Antibody Fv designs against the molybdopterin synthase sulfur carrier subunit

The target is a bacterial molybdopterin synthase sulfur carrier subunit (residues unprefixed): MWVKVKFFASLRELMNRADARVELPEGGSVEDVWLAASDGREKPANVLAAVNMEYVDFSAPVRDGDEVAFFPPVTGG

The starting Fv (heavy chain H: and light chain L:, each numbered sequentially): VH: EVKLQESGGGLVQPGGSLKLSCATSGFTFSDYTMYWVRQTPEKRLEWVAYIWEYGDGDYYPDTVKGRFTISRDNAKNTLYLQMSRLKSEDTAMYYCARDLIGRGMDYWGQGTTVTVSS VL: DIVLTQSPSSLSASLGDTITITCHASQNVNSFLSWYQQKPGNIPKLLIYKASNLYTGVPSRFSGSGSGTGFTLTISSLQPEDIATYYCQQLKSLPRTFGGGTKLEIK

Predicted starting complex, target first:
């Protein structure tokens, strides 16, 4: 399956890109998408994820054509 | 510090159009997603539009979809709301607001009033 | 759309009281709920984000709790400047929706 990925705010700098397109086996989770899009980078604490702009936990399932967005932790607050 | 200032409101007839502006300063505008939110005369708060950091994603509730367009000019640190086919139900105070990185709206402008009346 | 129902719609309390305001979501919003304060004649201000996190500069007498469908804003040691209307907002899903507000008055 193919998934679109968007990185927001300081995650754009950490990943050295604002977006990605990743291919995964069927039945993958948001965590699997993170690993594929980040080249296996360990997820920072308190990163938010959304699937098609619905906020979800990292165990949530992902389907072909989904758009997964990642948001960094809140700084200073 | 962080400042948001809306402009462009006014009195308009049903079916008319307006373009709102929100001038921003005191933060790196291109690092933030932004909202337009309105407060009706009955004091209800309603989300109106949401835009990604580079304008490559924009979202609307069904009540305004197809009539309102959010946009931004990151070189000018300015957010816009193009409103068309205005209805009496669109009468409200319109605020721009900065997104607390997907968690809520931490800074609001002072608002600009839009009145749709014949 | 996720409907947020605030209770009570209005509340009269004395200085020094502890009061609670509730927000019920028609669907599970996990912890993606924020609270705003709007003082008379002013713009809304963020108080609490993600159910229980106090926004910077907000007095510690404000607190939030809850998850899923039931949420509470608590104000302890009520002060005169707490006269306002309080709104909850869910950020789990589009459209982002607000509660109808709770108007707080001091008797």
């Amino acid at each position: 399956m193919w998934v679109k990925v968007k990185f927001f705010a300081s995650l754009r700098e950490l990943m050295n890109r604002a977006d990605a397109r990743v291919e995964l086996p069927e039945g993958g989770s948001v965590e699997d998408v993170w690993l594929a899009a980040s080249d296996g980078r360990e997820k920072p604490a308190n990163v938010l994820a959304a699937v098609n702009m619905e906020y979800v936990d990292f165990s949530a399932p992902v389907r072909d054509g989904d758009e997964v967005a990642f948001f960094p932790p809140v700084t200073g607050g | 510090e962080v400042k948001l200032q809306e402009s462009g409101g006014g009195l308009v007839q049903p079916g008319g159009s307006l373009k709102l502006s929100c001038a921003t300063s005191g933060f790196t505008f291109s690092d933030y997603t932004m909202y337009w939110v309105r407060q009706t005369p009955e004091k209800r708060l309603e989300w109106v539009a949401y835009i990604w950091e580079y304008g490559d994603g924009d979202y609307y509730p069904d009540t305004v979809k197809g009539r309102f367009t959010i946009s931004r000019d990151n070189a000018k640190n300015t957010l816009y709301l193009q409103m068309s086919r205005l209805k009496s139900e669109d009468t409200a105070m319109y605020y721009c607001a900065r997104d607390l990185i997907g968690r809520g709206m931490d800074y609001w402008g002072q608002g600009t009033t839009v009145t749709v009346s014949s | 759309d996720i409907v947020l129902t605030q209770s009570p719609s209005s509340l009269s309390a004395s200085l020094g009281d502890t009061i609670t305001i509730t927000c019920h979501a028609s669907q599970n919003v996990n912890s993606f709920l924020s609270w705003y304060q709007q003082k008379p004649g002013n713009i809304p201000k963020l108080l609490i984000y993600k159910a229980s996190n106090l926004y910077t500069g907000v007095p510690s007498r404000f607190s939030g709790s809850g998850s899923g469908t039931g949420f509470t804003l608590t104000i302890s040691s009520l002060q005169p400047e707490d006269i306002a209307t309080y709104y909850c907002q869910q950020l789990k899903s589009l459209p982002r929706t607000f509660g109808g507000g709770t108007k707080l008055e001091i008797k």

Nothing here is measured in the lab: all structures are predicted, and each effect is judged from the computed interface.

The first design makes H:Y54K in CDR-H2 of the starting Fv, which serves as the template until a design improves on it. For this variant, the predicted affinity declines. H:Tyr54 lies against target Arg12 and hydrogen bonds to it. Lysine still reaches Arg12 but loses the bond and brings a positive charge next to another, which probably explains the decline.

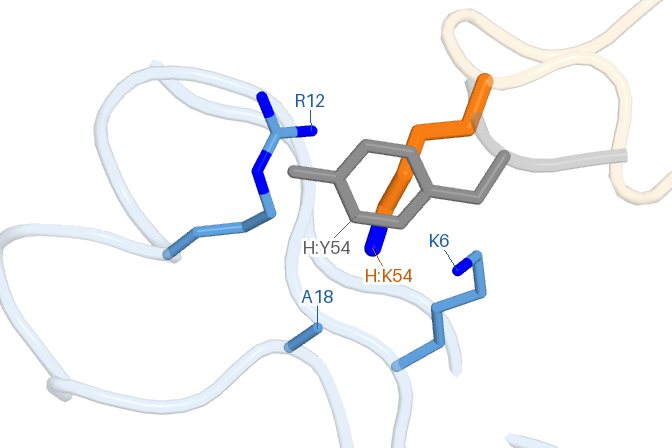
H:Y54K beside target Lys6, Arg12 and Ala18, with the old side chain in gray, the new one in orange and target residues in blue. Here and below, any dashes link polar atoms that lie close in one sampled model; a bond that most other predictions lack is treated as absent in the text.

Checked in silico, H:R103F looks like a major downgrade. In CDR-H3, H:Arg103 hydrogen bonds to the backbone of target Asn46 and Pro72 while resting against Leu48, Pro73 and Val74. A phenylalanine side chain cannot donate those bonds, a plausible cause, but the variant has no reliable modelled position on the target.

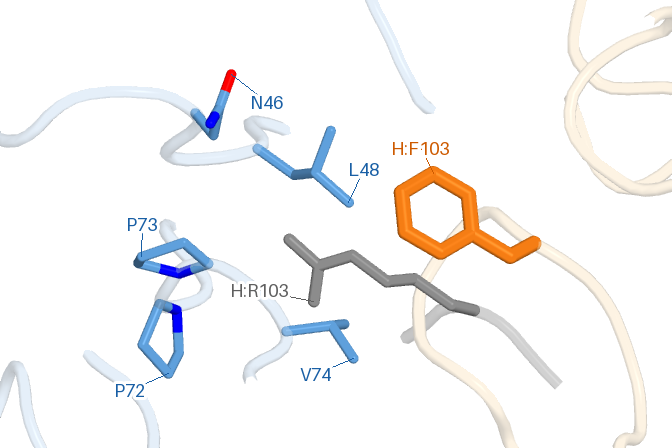
H:R103F with target Asn46, Leu48, Pro72, Pro73 and Val74.

Once H:D56P/H:Y59I is introduced in CDR-H2, the Fv is predicted to become a weaker binder. The salt bridge from H:Asp56 to target Lys6 gives way to a glancing proline contact, while H:Ile59 meets Met53 as the tyrosine does. Nearby, H:Tyr54 trades its hydrogen bond to Arg12 for bonds to the Phe7 and Ala18 backbones. H:Thr33 loses Phe8, and L:Phe32 loses Leu48. The missing salt bridge is a likely cost, though the two edits cannot be separated.

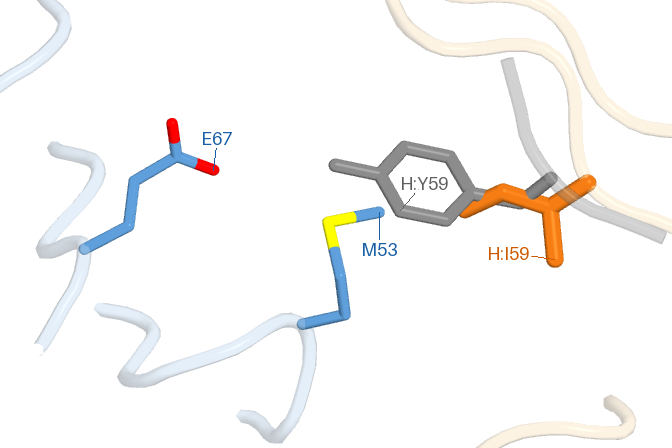
H:Y59I with target Met53 and Glu67.

For L:L94I in CDR-L3, the computed binding verdict is unfavorable. Leucine and isoleucine both sit against target Met53, so the contacts do not explain the difference. Branching closer to the backbone may fit this spot less well.

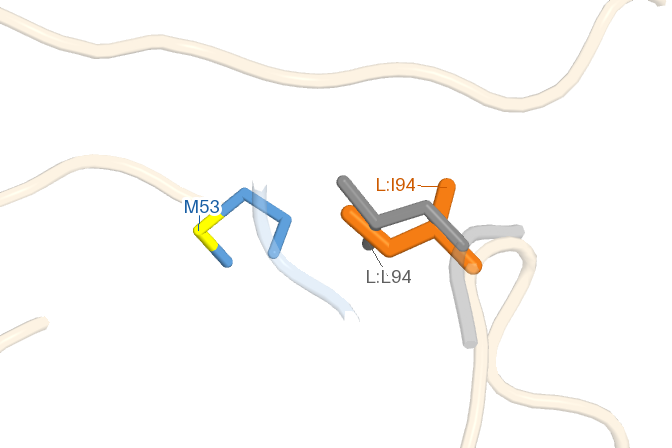
L:L94I with target Met53.

H:Y50M/H:W52Y yields a binder expected to grip the target far less firmly than the template. Both CDR-H2 positions keep their partners: target Met53 for H:Met50, and Lys6, Phe8 and Met53 for H:Tyr52, which adds a hydrogen bond to Glu67. H:Thr33, however, loses Phe8. The smaller side chains may fill this patch less completely, at a cost the new bond does not repay.

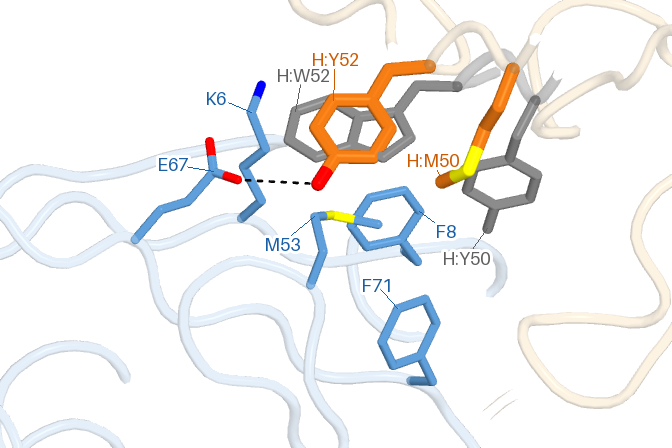
H:Y50M/H:W52Y with target Lys6, Phe8, Met53, Glu67 and Phe71.

With L:F32R in CDR-L1, the modelled Fv appears to bind much less tightly. L:Phe32 covers target Leu48 and Tyr55, a largely nonpolar surface suited to an aromatic ring. Burying a charge there is probably costly, although the variant's placement is too uncertain to assign new contacts.

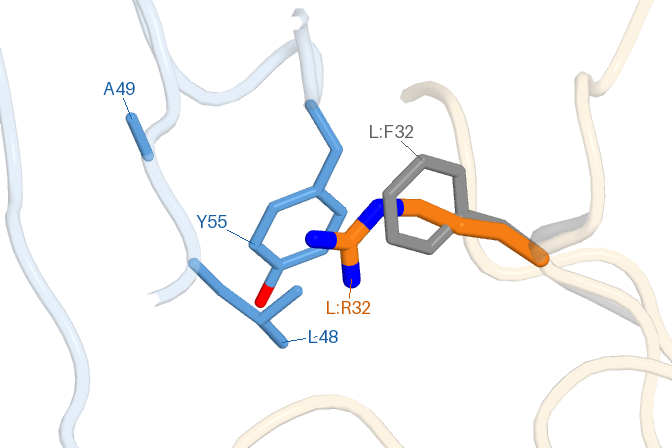
L:F32R laid onto the template's pose, with target Leu48, Ala49 and Tyr55.

For the H:I101L/H:G102P variant, the predicted affinity declines sharply. In the template's CDR-H3, H:Ile101 nestles against target Phe71 and Pro72, and H:Gly102 grazes Leu48 and Tyr55. No dependable complex emerges for the variant. Proline restricts the backbone and lacks an amide hydrogen, so it may distort the loop, but the leucine could also contribute.

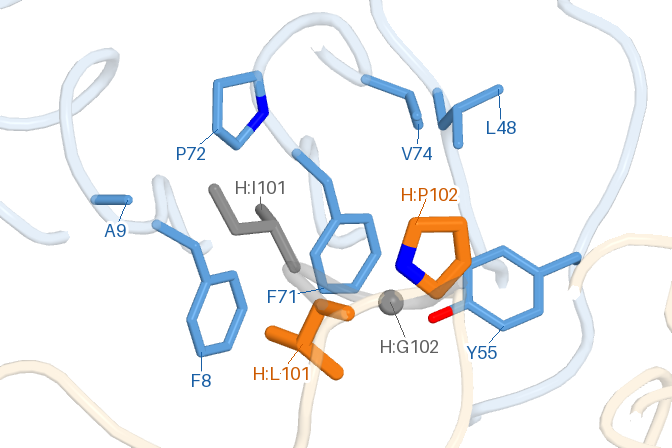
H:I101L/H:G102P with target Phe8, Ala9, Leu48, Tyr55, Phe71, Pro72 and Val74.

In silico, H:R103H looks like a large downgrade. Histidine can form hydrogen bonds, but it is shorter than arginine and mostly neutral, so it probably cannot bridge the target backbone at Asn46 and Pro72. The prediction does not settle on a binding arrangement, leaving its contacts unknown.

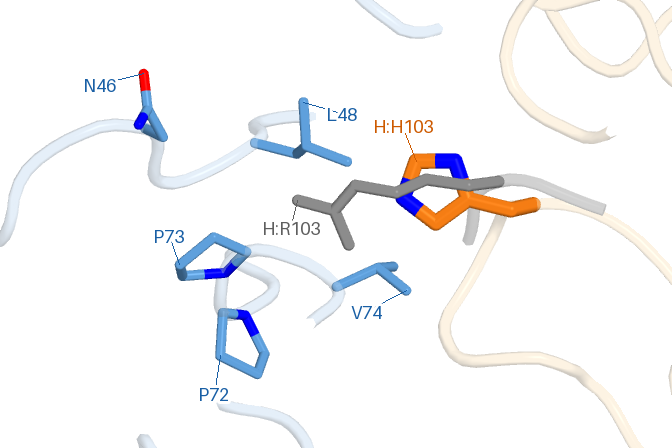
H:R103H with target Asn46, Leu48, Pro72, Pro73 and Val74.

Once H:G102A/H:R103I is introduced, the Fv becomes a weaker binder in the prediction. H:Ala102 presses on target Tyr55, while H:Ile103 lies along Val74, Thr75 and Gly76 without arginine's bonds to the backbone. H:Ile101 loses Pro72 and gains Tyr55, and new hydrogen bonds join H:Tyr59 to Glu67 and L:Tyr49 to the Gly76 backbone. These gains apparently fall short. Together with the phenylalanine and histidine designs, this suggests that arginine's reach and hydrogen bonding matter, though the alanine's share is unknown.

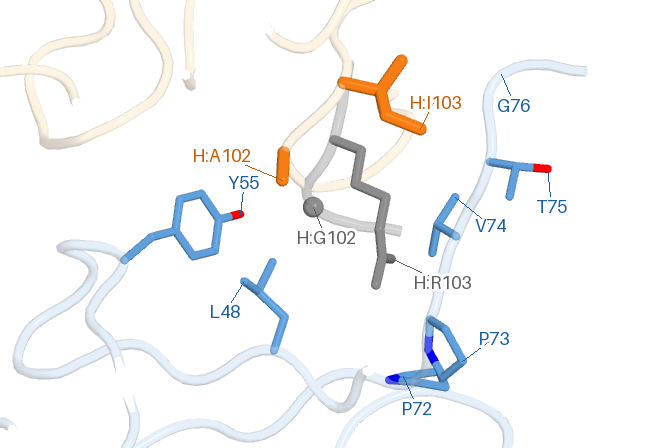
H:G102A/H:R103I with target Leu48, Tyr55, Pro72, Pro73, Val74, Thr75 and Gly76.

For H:S30T/L:N30Q, in CDR-H1 and CDR-L1, the computed binding verdict is favorable. Where H:Ser30 only brushes target Arg12, H:Thr30 hydrogen bonds to it through its own backbone. L:Asn30 has no lasting contact, whereas the longer glutamine just reaches Tyr55, Val56 and Asp57. L:Tyr49 eases away from Val74. The added bond may account for the gain, but neither edit is tested alone. This design becomes the template.

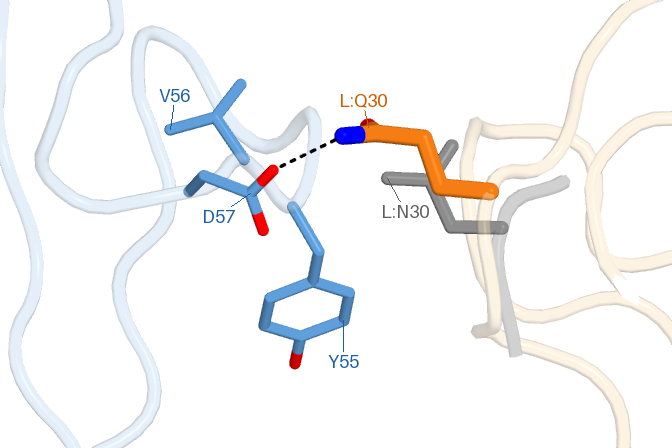
L:N30Q with target Tyr55, Val56 and Asp57.

L:L91I in CDR-L3 yields a binder predicted to grip the target more firmly than the template. Either side chain makes only faint contact with target Tyr55, but the backbone of H:Gly102 now hydrogen bonds to that tyrosine. The benefit may therefore be indirect, through the seating of CDR-H3. The edit joins the template.

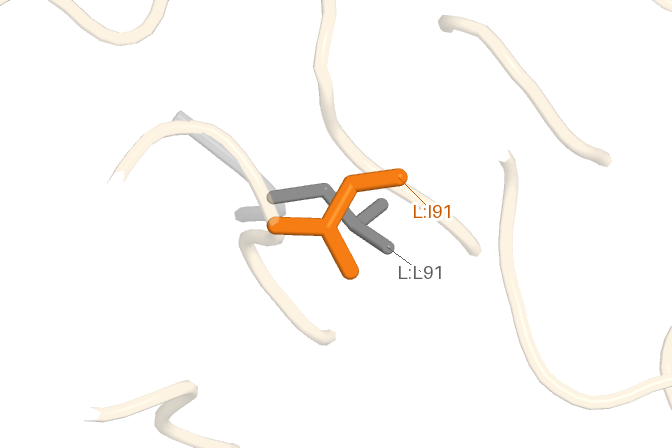
L:L91I, with no target residue near enough to be drawn.

With H:W52M, the modelled Fv appears to bind far less tightly. In the current template, H:Trp52 spans target Lys6, Phe8, Met53 and Glu67, while methionine retains only Lys6 and Phe8. The broad indole ring seems necessary to cover this patch, which also fits the earlier design containing H:Tyr52.

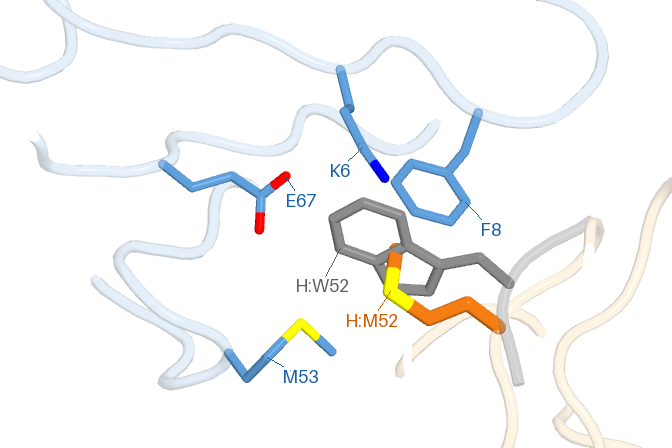
H:W52M with target Lys6, Phe8, Met53 and Glu67.

For the H:Y50W/L:Y49Q variant, the predicted affinity drops steeply. H:Trp50 keeps the contact with target Met53, and the framework residue L:Gln49 gives up the tyrosine's slight touch on Val74. L:Ser93 gains a hydrogen bond to Glu54, but H:Thr30 and H:Asp31 both lose their bonds to Arg12, and H:Trp52 loses Glu67. The bulkier ring may shift the heavy chain on the target, although either edit could be responsible.

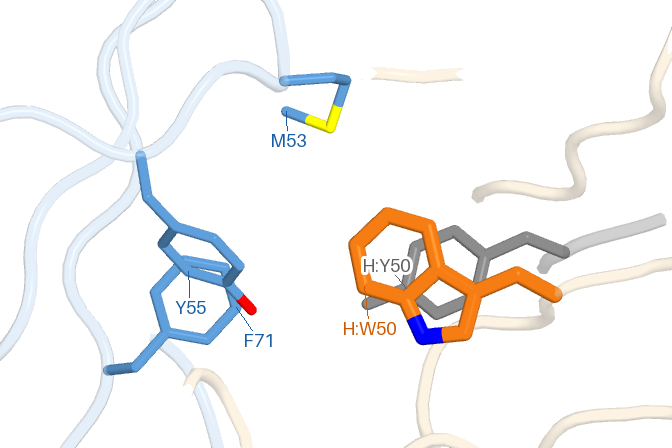
H:Y50W with target Met53, Tyr55 and Phe71.

Checked in silico, H:E53D/L:R96K looks like an upgrade. In CDR-H2, H:Glu53 forms a salt bridge with target Arg12, leans on Phe8 and hydrogen bonds to the Ala9 backbone. The shorter aspartate drops the Ala9 bond but pairs with both Lys6 and Arg12, still touching Phe8. In CDR-L3, L:Lys96 loses the arginine's marginal contacts with Met53 and Tyr55. Packing is gained between H:Tyr54 and Ala18 and between L:Ile91 and Tyr55, and lost between L:Lys92 and Glu54. The extra salt bridge is a plausible cause, though no design isolates it. Both edits enter the template.

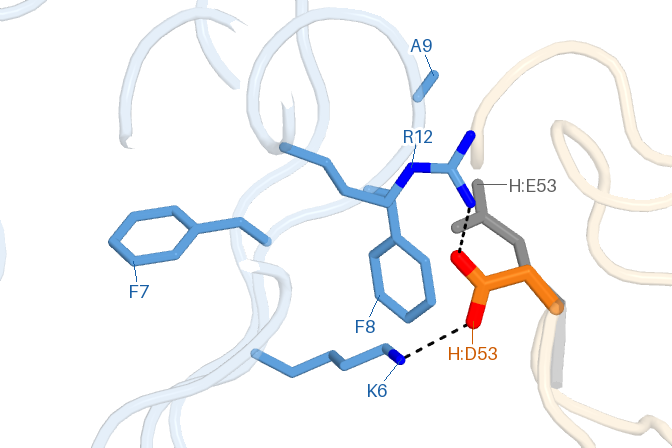
H:E53D with target Lys6, Phe7, Phe8, Ala9 and Arg12.

Once H:D56L is introduced, the Fv is expected to become a much weaker binder. H:Asp56 pairs with target Lys6 but also sits near the like-charged Asp19. Leucine removes both the attraction and the possible repulsion, and the variant cannot be placed with confidence. As in the proline design, the salt bridge seems worth keeping.

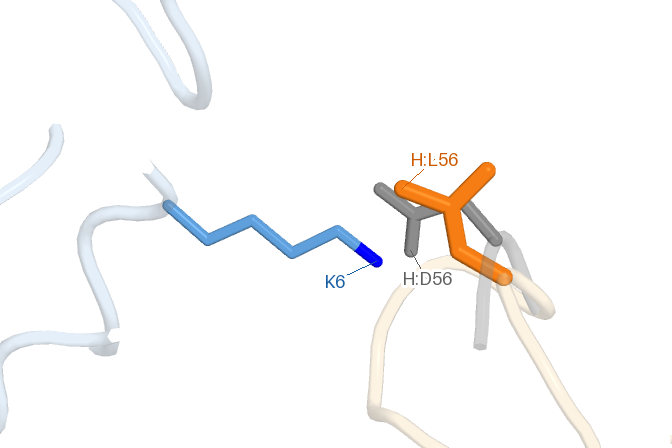
H:D56L with target Lys6.

For H:D31N in CDR-H1, the computed binding verdict is unfavorable. The salt bridge to target Arg12 becomes a hydrogen bond, and H:Ile101 exchanges Phe71 for Val74. Asparagine is nearly the same shape as aspartate, so the lost charge is the likely cause.

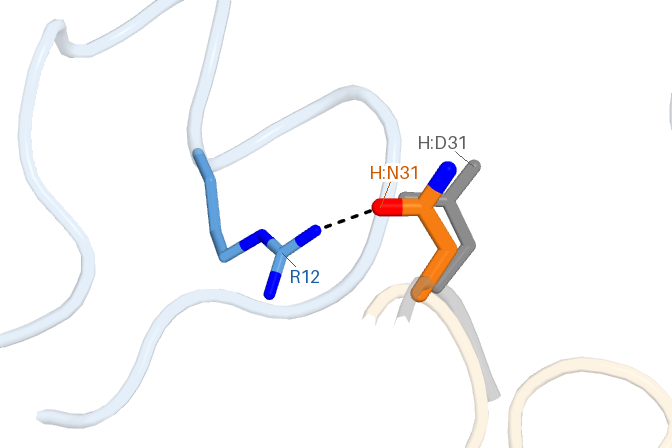
H:D31N with target Arg12.

L:F32R, now made in the updated template, yields a binder predicted to grip the target far less firmly. The ring over target Leu48 and Tyr55 is removed, and again no trustworthy complex results. Improvements elsewhere apparently do not make this patch tolerant of arginine.

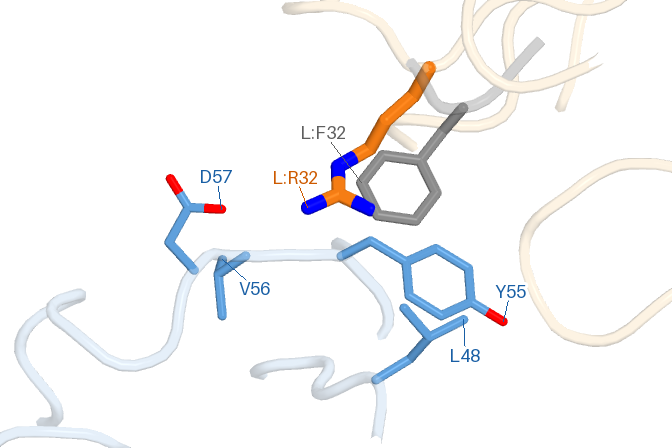
L:F32R with target Leu48, Tyr55, Val56 and Asp57.

The best design carries H:S30T/H:E53D/L:N30Q/L:L91I/L:R96K. Its interface is modelled with confidence, and it is predicted to bind far better than the starting Fv.

Its sequence is: VH: EVKLQESGGGLVQPGGSLKLSCATSGFTFTDYTMYWVRQTPEKRLEWVAYIWDYGDGDYYPDTVKGRFTISRDNAKNTLYLQMSRLKSEDTAMYYCARDLIGRGMDYWGQGTTVTVSS VL: DIVLTQSPSSLSASLGDTITITCHASQNVQSFLSWYQQKPGNIPKLLIYKASNLYTGVPSRFSGSGSGTGFTLTISSLQPEDIATYYCQQIKSLPKTFGGGTKLEIK

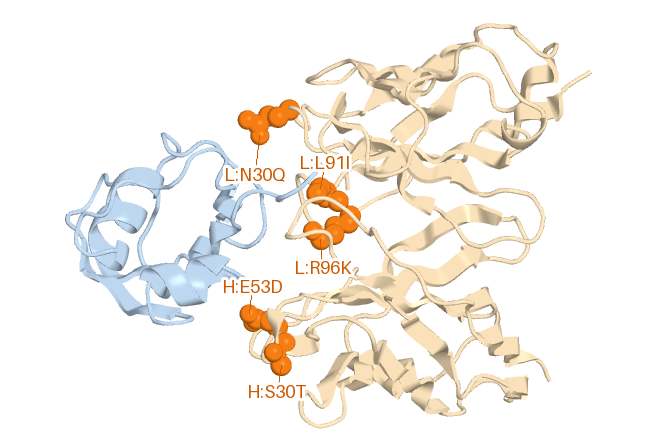
The whole final complex, with the target in pale blue, the binder in pale orange and the side chains that differ from the start as orange spheres.

The predictions favor acidic side chains facing target Lys6 and Arg12, supplied by H:Asp31, H:Asp53 and H:Asp56, with H:Tyr54 and the H:Thr30 backbone adding hydrogen bonds to Arg12. They favor the broad ring of H:Trp52 over Phe8 and Met53, with H:Tyr50, H:Tyr59 and L:Leu94 around Met53, and the nonpolar ring of L:Phe32 on Leu48 and Tyr55. In CDR-H3, the preferred arrangement has aliphatic H:Leu100 and H:Ile101 against Val74, Phe71 and Pro72, H:Gly102 bonded to Tyr55, and H:Arg103 reaching the target backbone. L:Ile91 is favored over leucine beside Tyr55, while L:Lys92, never edited, pairs with Glu54 and bonds to the Tyr55 backbone.

The same predictions argue against neutralizing those acids, placing a positive charge beside Arg12 or in place of L:Phe32, shrinking H:Trp52 or replacing H:Arg103. Changes to H:Tyr50 and H:Gly102 also fare poorly, though only paired edits test them. All the predicted gains come from conservative edits, but each such edit needs its own check, since leucine to isoleucine helps at L:91 and hurts at L:94.